The target was the FKBP-type PPIase domain of trigger factor from Bdellovibrio bacteriovorus: GDIAVINFEGFMGGAPLENGSGTDHHLELGAKQFIEGFEDGIVGMKKGETKTLSLKFPDPYHSAELAGKPVEFKVTLNQIKAKVLP

The starting design was a 91-residue minibinder: GRELSRYRNRFRSRLDEDGREEHIVDIEDKETGETNPFIFREDEPAIARLGDREVIVRAPYPKDLLDLMDLSIRVVEALLAGKPYVDISLN

Co-folded model of the target and the binder:
């Protein structure tokens, strides 16, 4: 469905996830483009809202070091765009 | 020493003229504050640069943000190792 334009900052064990932050990332809701539960956490957010999601990396996952480990994402919803229909 | 810890990747994206997403990875040098962006697009290899080093990314286009994050770390690793390409297309 719709496209959420987000900022996100990842944290593991309270420390910033050095390679887990972004700005103005376009995420299509329903496409399961990130960690399970991430999209569900965004549903119902309002423009400009910031929310912290407590999630886990998938298990199994191709990185054994991350598989199943807890991660927090601080998410800001910048914009929701309707997917263009023909 | 862990030269990798000097750098961090930040992620953003934009839509092209066809509405397709392009992922932009900003490789940030934490000591200087300089950034070196590279872009993943579906139909062409990405090329990443850091100083005089260059890596051609020959991996499949990342399917989700987790794959993008992992692939991007491997790109920085390859740049720091002086390799000519990222060889993770096995997946």
């Amino acid at each position: 469905g719709d496209i959420a334009v987000i900022n996100f900052e990842g944290f593991m064990g309270g420390a910033p996830l050095e390679n887990g932050s972004g700005t103005d990332h376009h995420l299509e809701l329903g496409a399961k483009q990130f960690i399970e539960g991430f999209e569900d956490g965004i549903v119902g957010m309002k423009k400009g809202e910031t929310k912290t999601l407590s999630l886990k990396f998938p298990d199994p996952y191709h990185s054994a070091e991350l598989a199943g480990k807890p991660v927090e994402f601080k998410v800001t919803l910048n914009q929701i765009k309707a997917k263009v229909l023909p | 020493g862990r030269e990798l810890s000097r750098y961090r990747n930040r992620f953003r994206s934009r839509l092209d003229e066809d509405g397709r997403e392009e992922h932009i990875v900003d490789i940030e040098d934490k000591e200087t504050g300089e950034t070196n962006p590279f872009i993943f697009r579906e139909d062409e290899p990405a090329i990443a640069r850091l100083g005089d080093r260059e890596v051609i990314v020959r991996a499949p286009y990342p399917k989700d943000l987790l794959d993008l994050m992992d692939l991007s770390i491997r790109v920085v690793e390859a740049l720091l190792a002086g390799k000519p390409y990222v060889d993770i297309s096995l997946n």

The site comprised a target strand (S21 to H26), the adjoining E18–G20 loop, and a largely hydrophobic patch formed by F8, F34, I35, F57, P58 and Y61, bordered by Q33 and H62. The binder's first strand paired with the target strand, and its second helix covered the patch. All structures and binding outcomes described here were computed, not measured. Each design was compared with the best one so far, termed the working design.

## Design 1: R12I

Binder R12, in the first strand, only grazed target T23 and H25. With R12I, the modelled interface deteriorated sharply. No reliable pose was obtained, a result the sparse original contacts did not explain.

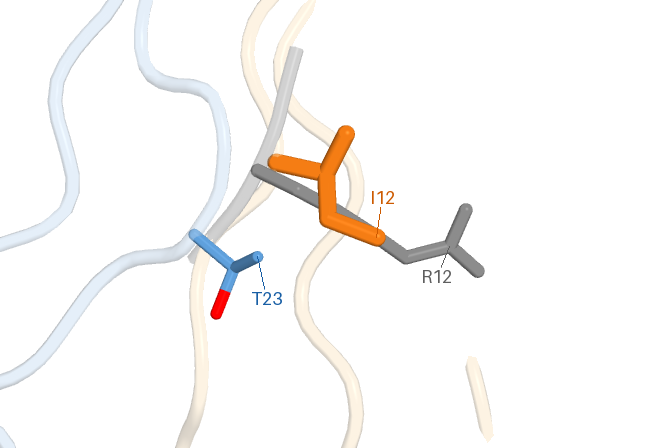
R12I near target T23, with the old side chain in gray, the new one in orange and target residues in blue. These views use one predicted model apiece and draw its polar contacts as dashes; the text goes by what most predictions agree on, which may be fewer bonds.

## Design 2: F11L

F11L altered a first-strand residue that packed against target N19 and formed backbone hydrogen bonds with S21 and T23. The mutation was expected to reduce affinity. Leucine kept the strand pairing but contacted target F8 instead of N19, suggesting that an aromatic ring covered this surface better.

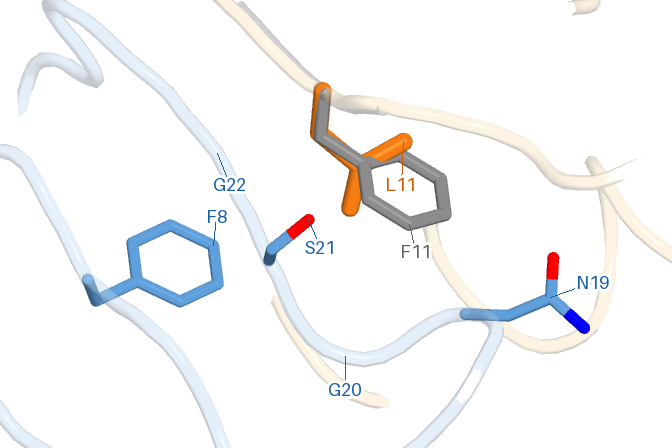
F11L with target F8 and N19 to G22.

## Design 3: R14Y, E21R, D70E

Binder R14 lightly touched target H26, second-strand E21 brushed H25 and H26, and helical D70 packed and hydrogen-bonded with H62. Together, the mutations were expected to reduce affinity greatly. The complex could not be modelled with confidence, and no single change could be held responsible.

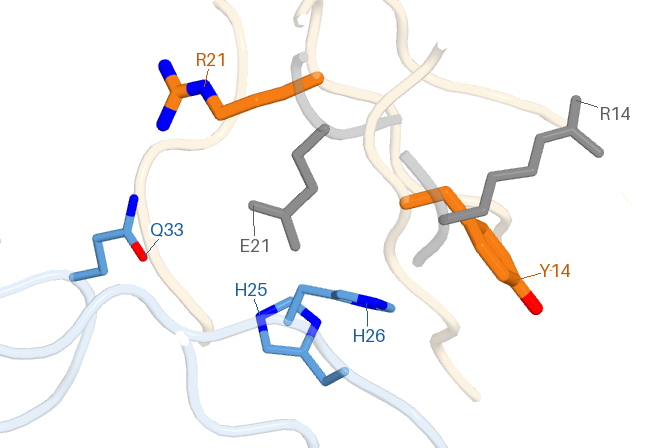
R14Y and E21R overlaid on the working design's pose, with target H25, H26 and Q33.

## Design 4: M69N

Binder M69 extended from the second helix onto target F8, G20 and F34. M69N made the modelled interface deteriorate severely. Asparagine hydrogen-bonded to target Y61 and the N19 backbone but gave up methionine's packing, and binder L66 lost target I35. A short polar side chain probably could not replace a flexible hydrophobic one against the phenylalanines.

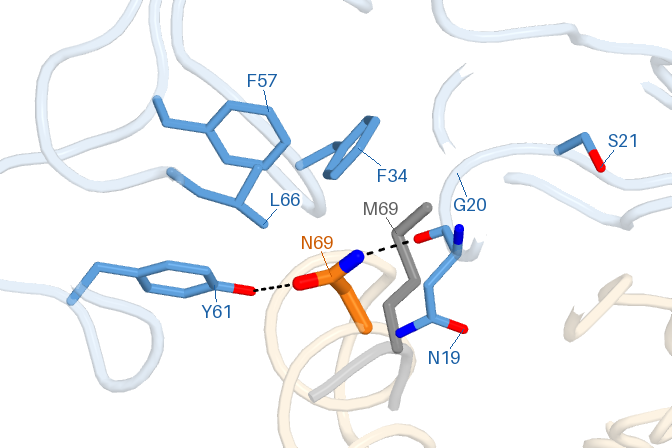
M69N with target N19, G20, F34, F57 and Y61.

## Design 5: R14N

R14N shortened a first-strand side chain in marginal contact with target H26. Predicted affinity was essentially unchanged, and the mutation was not kept. Asparagine touched H26 just as lightly, so arginine's charge appeared dispensable. Binder R8 lost its packing on target E18 at no evident cost.

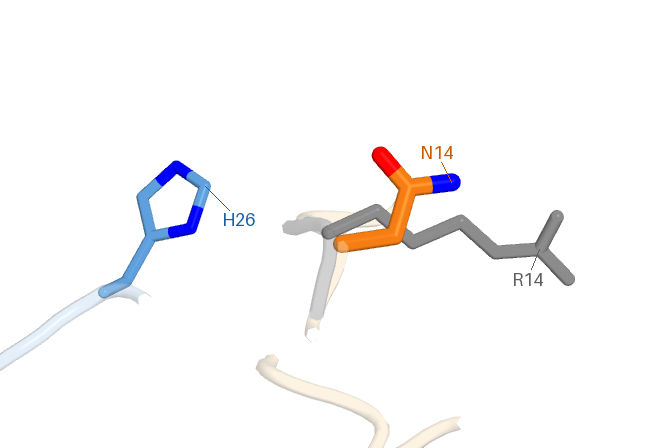
R14N beside target H26.

## Design 6: R2P, S13T, E21R

Binder R2, in the first helix, made no consistent target contact. S13 formed several hydrogen bonds with target H26, and E21 lay at the edge of H25 and H26. The modelled interface deteriorated. T13 packed on target H25, and R21 bonded to Q33 and the H26 backbone. However, one backbone bond from position 13 to H26 disappeared, as did binder L15's packing there. Crowding around H26 was a possible cause, though the mutations' effects could not be separated.

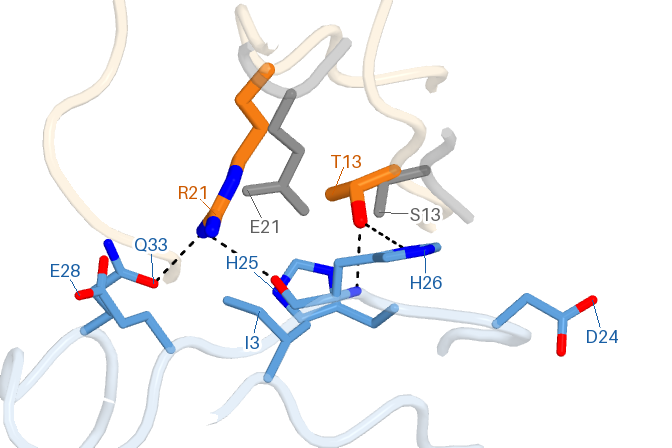
S13T and E21R with target H25, H26 and Q33.

## Design 7: F11L, E21D, M69D

These mutations replaced binder F11, which lay against target N19, E21, which skimmed H25 and H26, and M69, which rested on F8, G20 and F34. A large reduction in affinity was expected, and no dependable pose emerged. F11L had been unfavorable alone, and a charge among the target's aromatic rings plausibly added to the penalty.

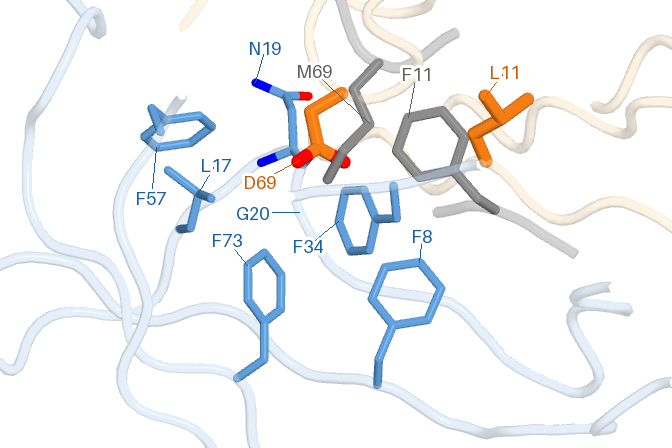
F11L and M69D overlaid on the working design's pose, with target F8, N19, F34 and F57.

## Design 8: E21D

E21D kept the charge but shortened a binder side chain that scarcely reached target H25 and H26. The modelled interface held steady, and the working design was retained. Aspartate made no lasting target contact, implying that glutamate had contributed little.

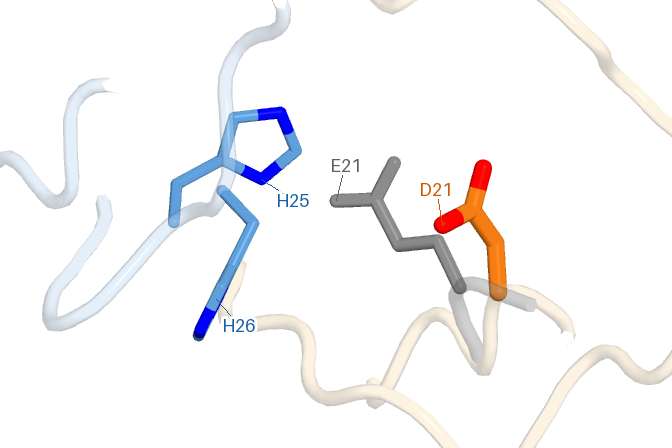
E21D near target H25 and H26.

## Design 9: I73H

Binder I73, in the second helix, packed against target N19. Substituting histidine was expected to reduce affinity. H73 hydrogen-bonded to N19, while binder F11 gained contact with target F8 and binder M69 with N19. These additions apparently did not offset the lost nonpolar packing, perhaps because an exposed hydrogen bond competes with water.

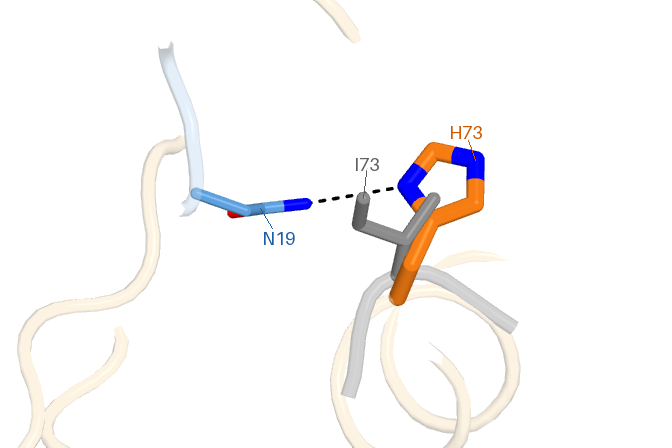
I73H beside target N19.

## Design 10: N9Q, F11N, I73T

All three binder residues met target N19: N9 through hydrogen bonds, F11 and I73 through packing. The combination caused the modelled interface to deteriorate. Q9 merely packed on N19, T73 hydrogen-bonded to it, and N11 added a bond to the target S21 backbone. Binder K30 also lost its salt bridge to target E18. Reduced nonpolar cover of N19 may have contributed, but no mutation was isolated.

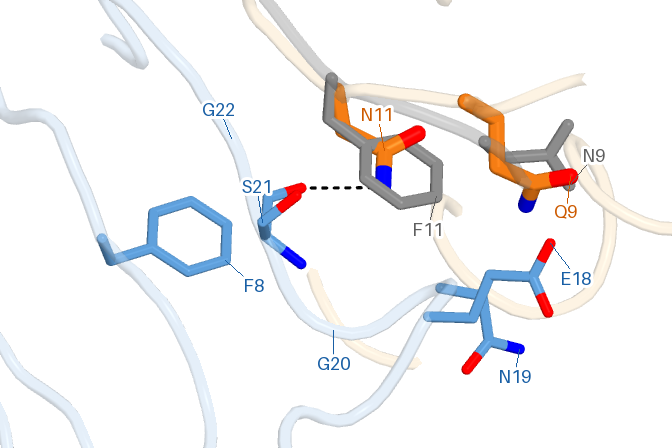
F11N and N9Q with target F8, E18, N19 and S21.

## Design 11: R10Q, L65K, L66A

Binder R10 barely reached target S21. In the second helix, L65 packed on target F8, H25 and F34 and bonded to the Q33 backbone, while L66 contacted F34, I35, F57, P58 and Y61. The modelled interface deteriorated drastically, leaving no credible pose. Charging one leucine and truncating the other probably disrupted the hydrophobic center, although a role for R10Q could not be excluded.

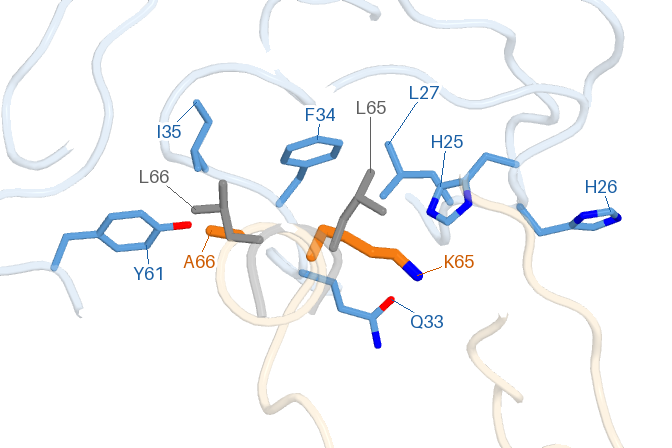
L65K and L66A with target H25, Q33, F34, I35 and Y61.

## Design 12: S13T

S13T added a methyl group to the first-strand serine that hydrogen-bonded with the backbone and side chain of target H26. This alone was expected to reduce affinity. Threonine bonded to target H25 and packed on H26, but kept only one of the original hydrogen bonds. Its branch likely disturbed a geometry that suited serine.

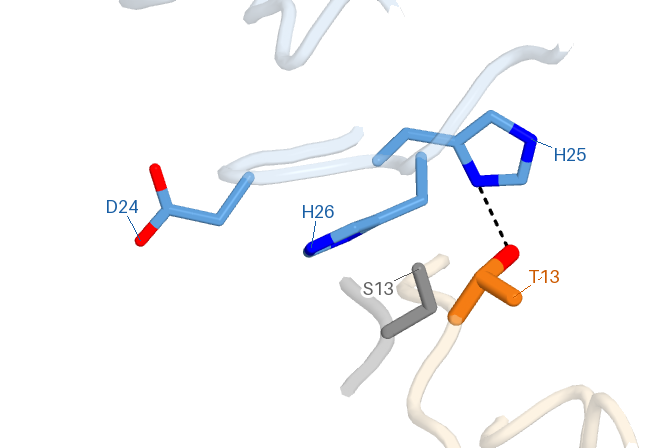
S13T with target D24, H25 and H26.

## Design 13: L66M

Binder L66 sat among target F34, I35, F57, P58 and Y61, with a backbone hydrogen bond to Y61. The modelled interface deteriorated with L66M. Methionine lost the F57 contact and the Y61 bond, and binder D70 no longer bonded to target H62. The pocket seemed to favor leucine's branched shape as well as its hydrophobicity.

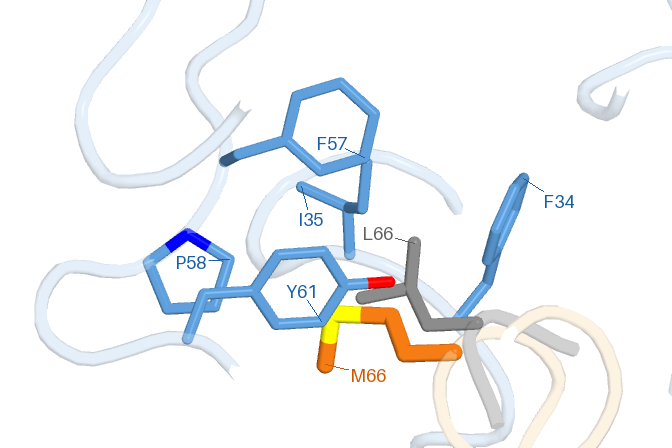
L66M with target F34, I35, F57, P58 and Y61.

## Design 14: F11V, L65D, L66F

This design changed binder F11, which packed on target N19, and both helical leucines flanking target F34. It was expected to reduce affinity substantially, and its pose was uncertain. A buried carboxylate at 65 and excess bulk at 66 were plausible causes, as was the smaller side chain at 11.

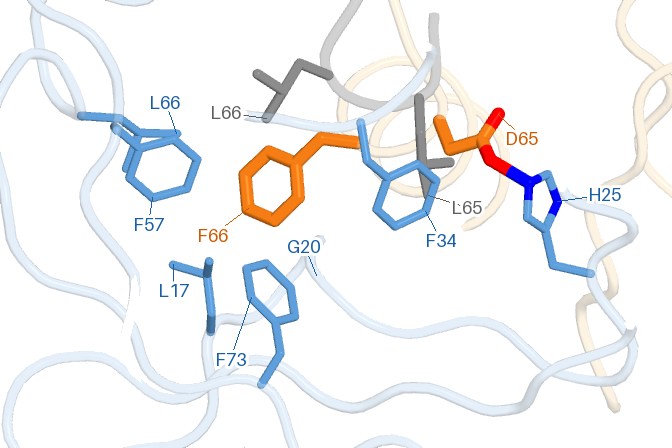
L66F and L65D with target H25, F34 and F57.

## Design 15: R12Q

R12Q removed a binder charge in light contact with target T23 and H25. Affinity was expected to fall. Glutamine made the same faint contacts, but hydrogen bonds from binder S13 to target H26 and from binder D70 to target H62 were lost. Given the R12I result, arginine may have supported the binder's conformation indirectly.

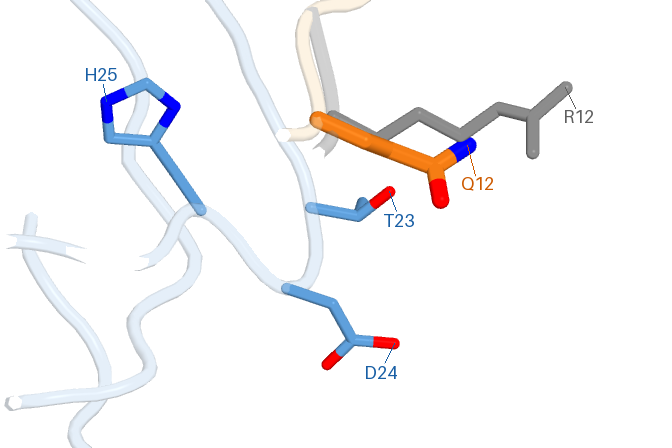
R12Q with target T23, D24 and H25.

## Design 16: F11Y, L15Y, D64H

Binder F11 and L15, both in the first strand, packed on target N19 and H26 respectively, and loop residue D64 packed on Q33. The modelled interface improved, and all three mutations entered the working design. Y11 added a hydrogen bond to the target N19 backbone, and Y15 still packed on H26. H64 kept Q33 while gaining packing and a hydrogen bond to the backbone of target F34. Rings with polar groups may have suited these partly exposed sites, but their individual contributions were unresolved.

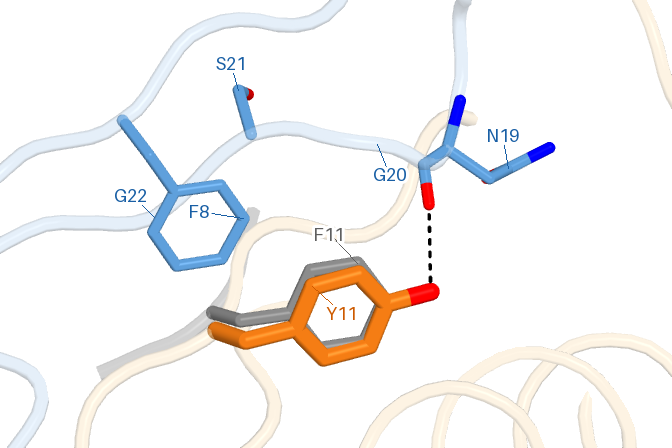
F11Y with target F8 and N19 to G22.

## Design 17: E21Y

In the new working design, binder E21 only brushed target H26. E21Y was expected to enhance affinity and was carried forward. Tyrosine packed against H26 and hydrogen-bonded to its backbone, probably by combining reach with a broad aromatic face. The gain came even though binder Y11 lost its contacts with target N19.

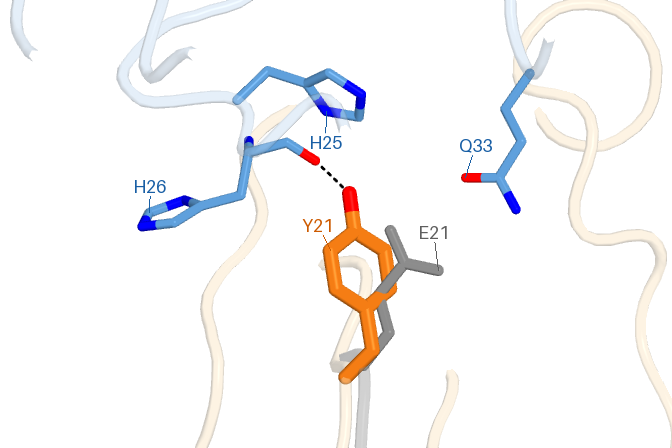
E21Y with target H25, H26 and Q33.

## Design 18: D70P

Binder D70, in the second helix, now contacted target H62 through packing alone. With D70P, the modelled interface deteriorated. Proline kept that contact and binder L90 also reached H62, but binder H64 lost both interactions with target F34. Proline lacks a backbone amide hydrogen and may have distorted the helix and its preceding loop.

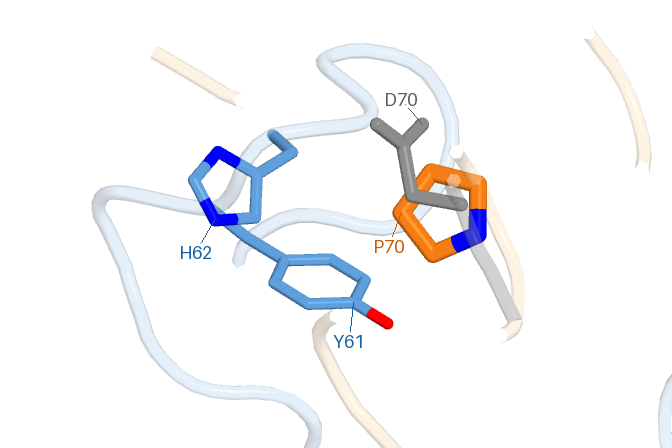
D70P with target Y61 and H62.

## Final design and target preferences

Design 17, carrying F11Y, L15Y, E21Y and D64H, was the best overall: GRELSRYRNRYRSRYDEDGRYEHIVDIEDKETGETNPFIFREDEPAIARLGDREVIVRAPYPKHLLDLMDLSIRVVEALLAGKPYVDISLN

Its interface was modelled with confidence and was expected to enhance affinity greatly over the starting design.

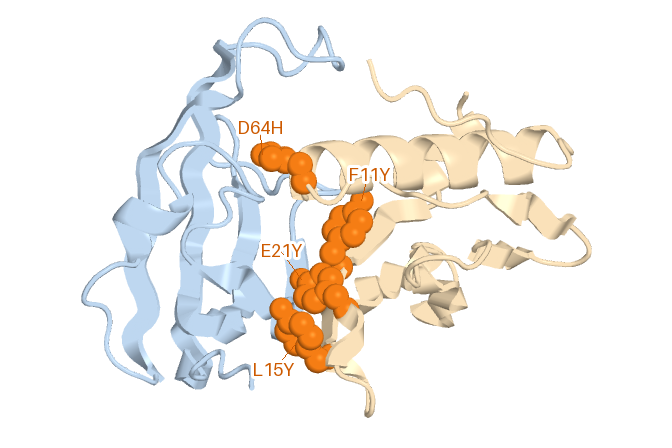
The final complex, with the target in pale blue, the binder in pale orange and the mutated side chains as orange spheres.

The predictions favored a paired strand beside a hydrophobic helix face. On the binder's strand, they favored an aromatic residue at 11, whose backbone paired with target S21 and T23, and a small serine at 13 bonding to target H26. Arginine was preferred at 12 despite its few contacts. On the helix, binder L65, L66 and M69 covered the patch around target F34, and nonpolar I73 covered target N19.

At the rim, the predictions favored tyrosine at binder position 21 against target H26. Binder Y11, Y15 and H64 were supported only as a group. The changes to avoid were polar or charged residues over the hydrophobic patch, a reshaped side chain at 66, branching at 13 and proline at 70. New hydrogen bonds did not compensate where they displaced nonpolar packing.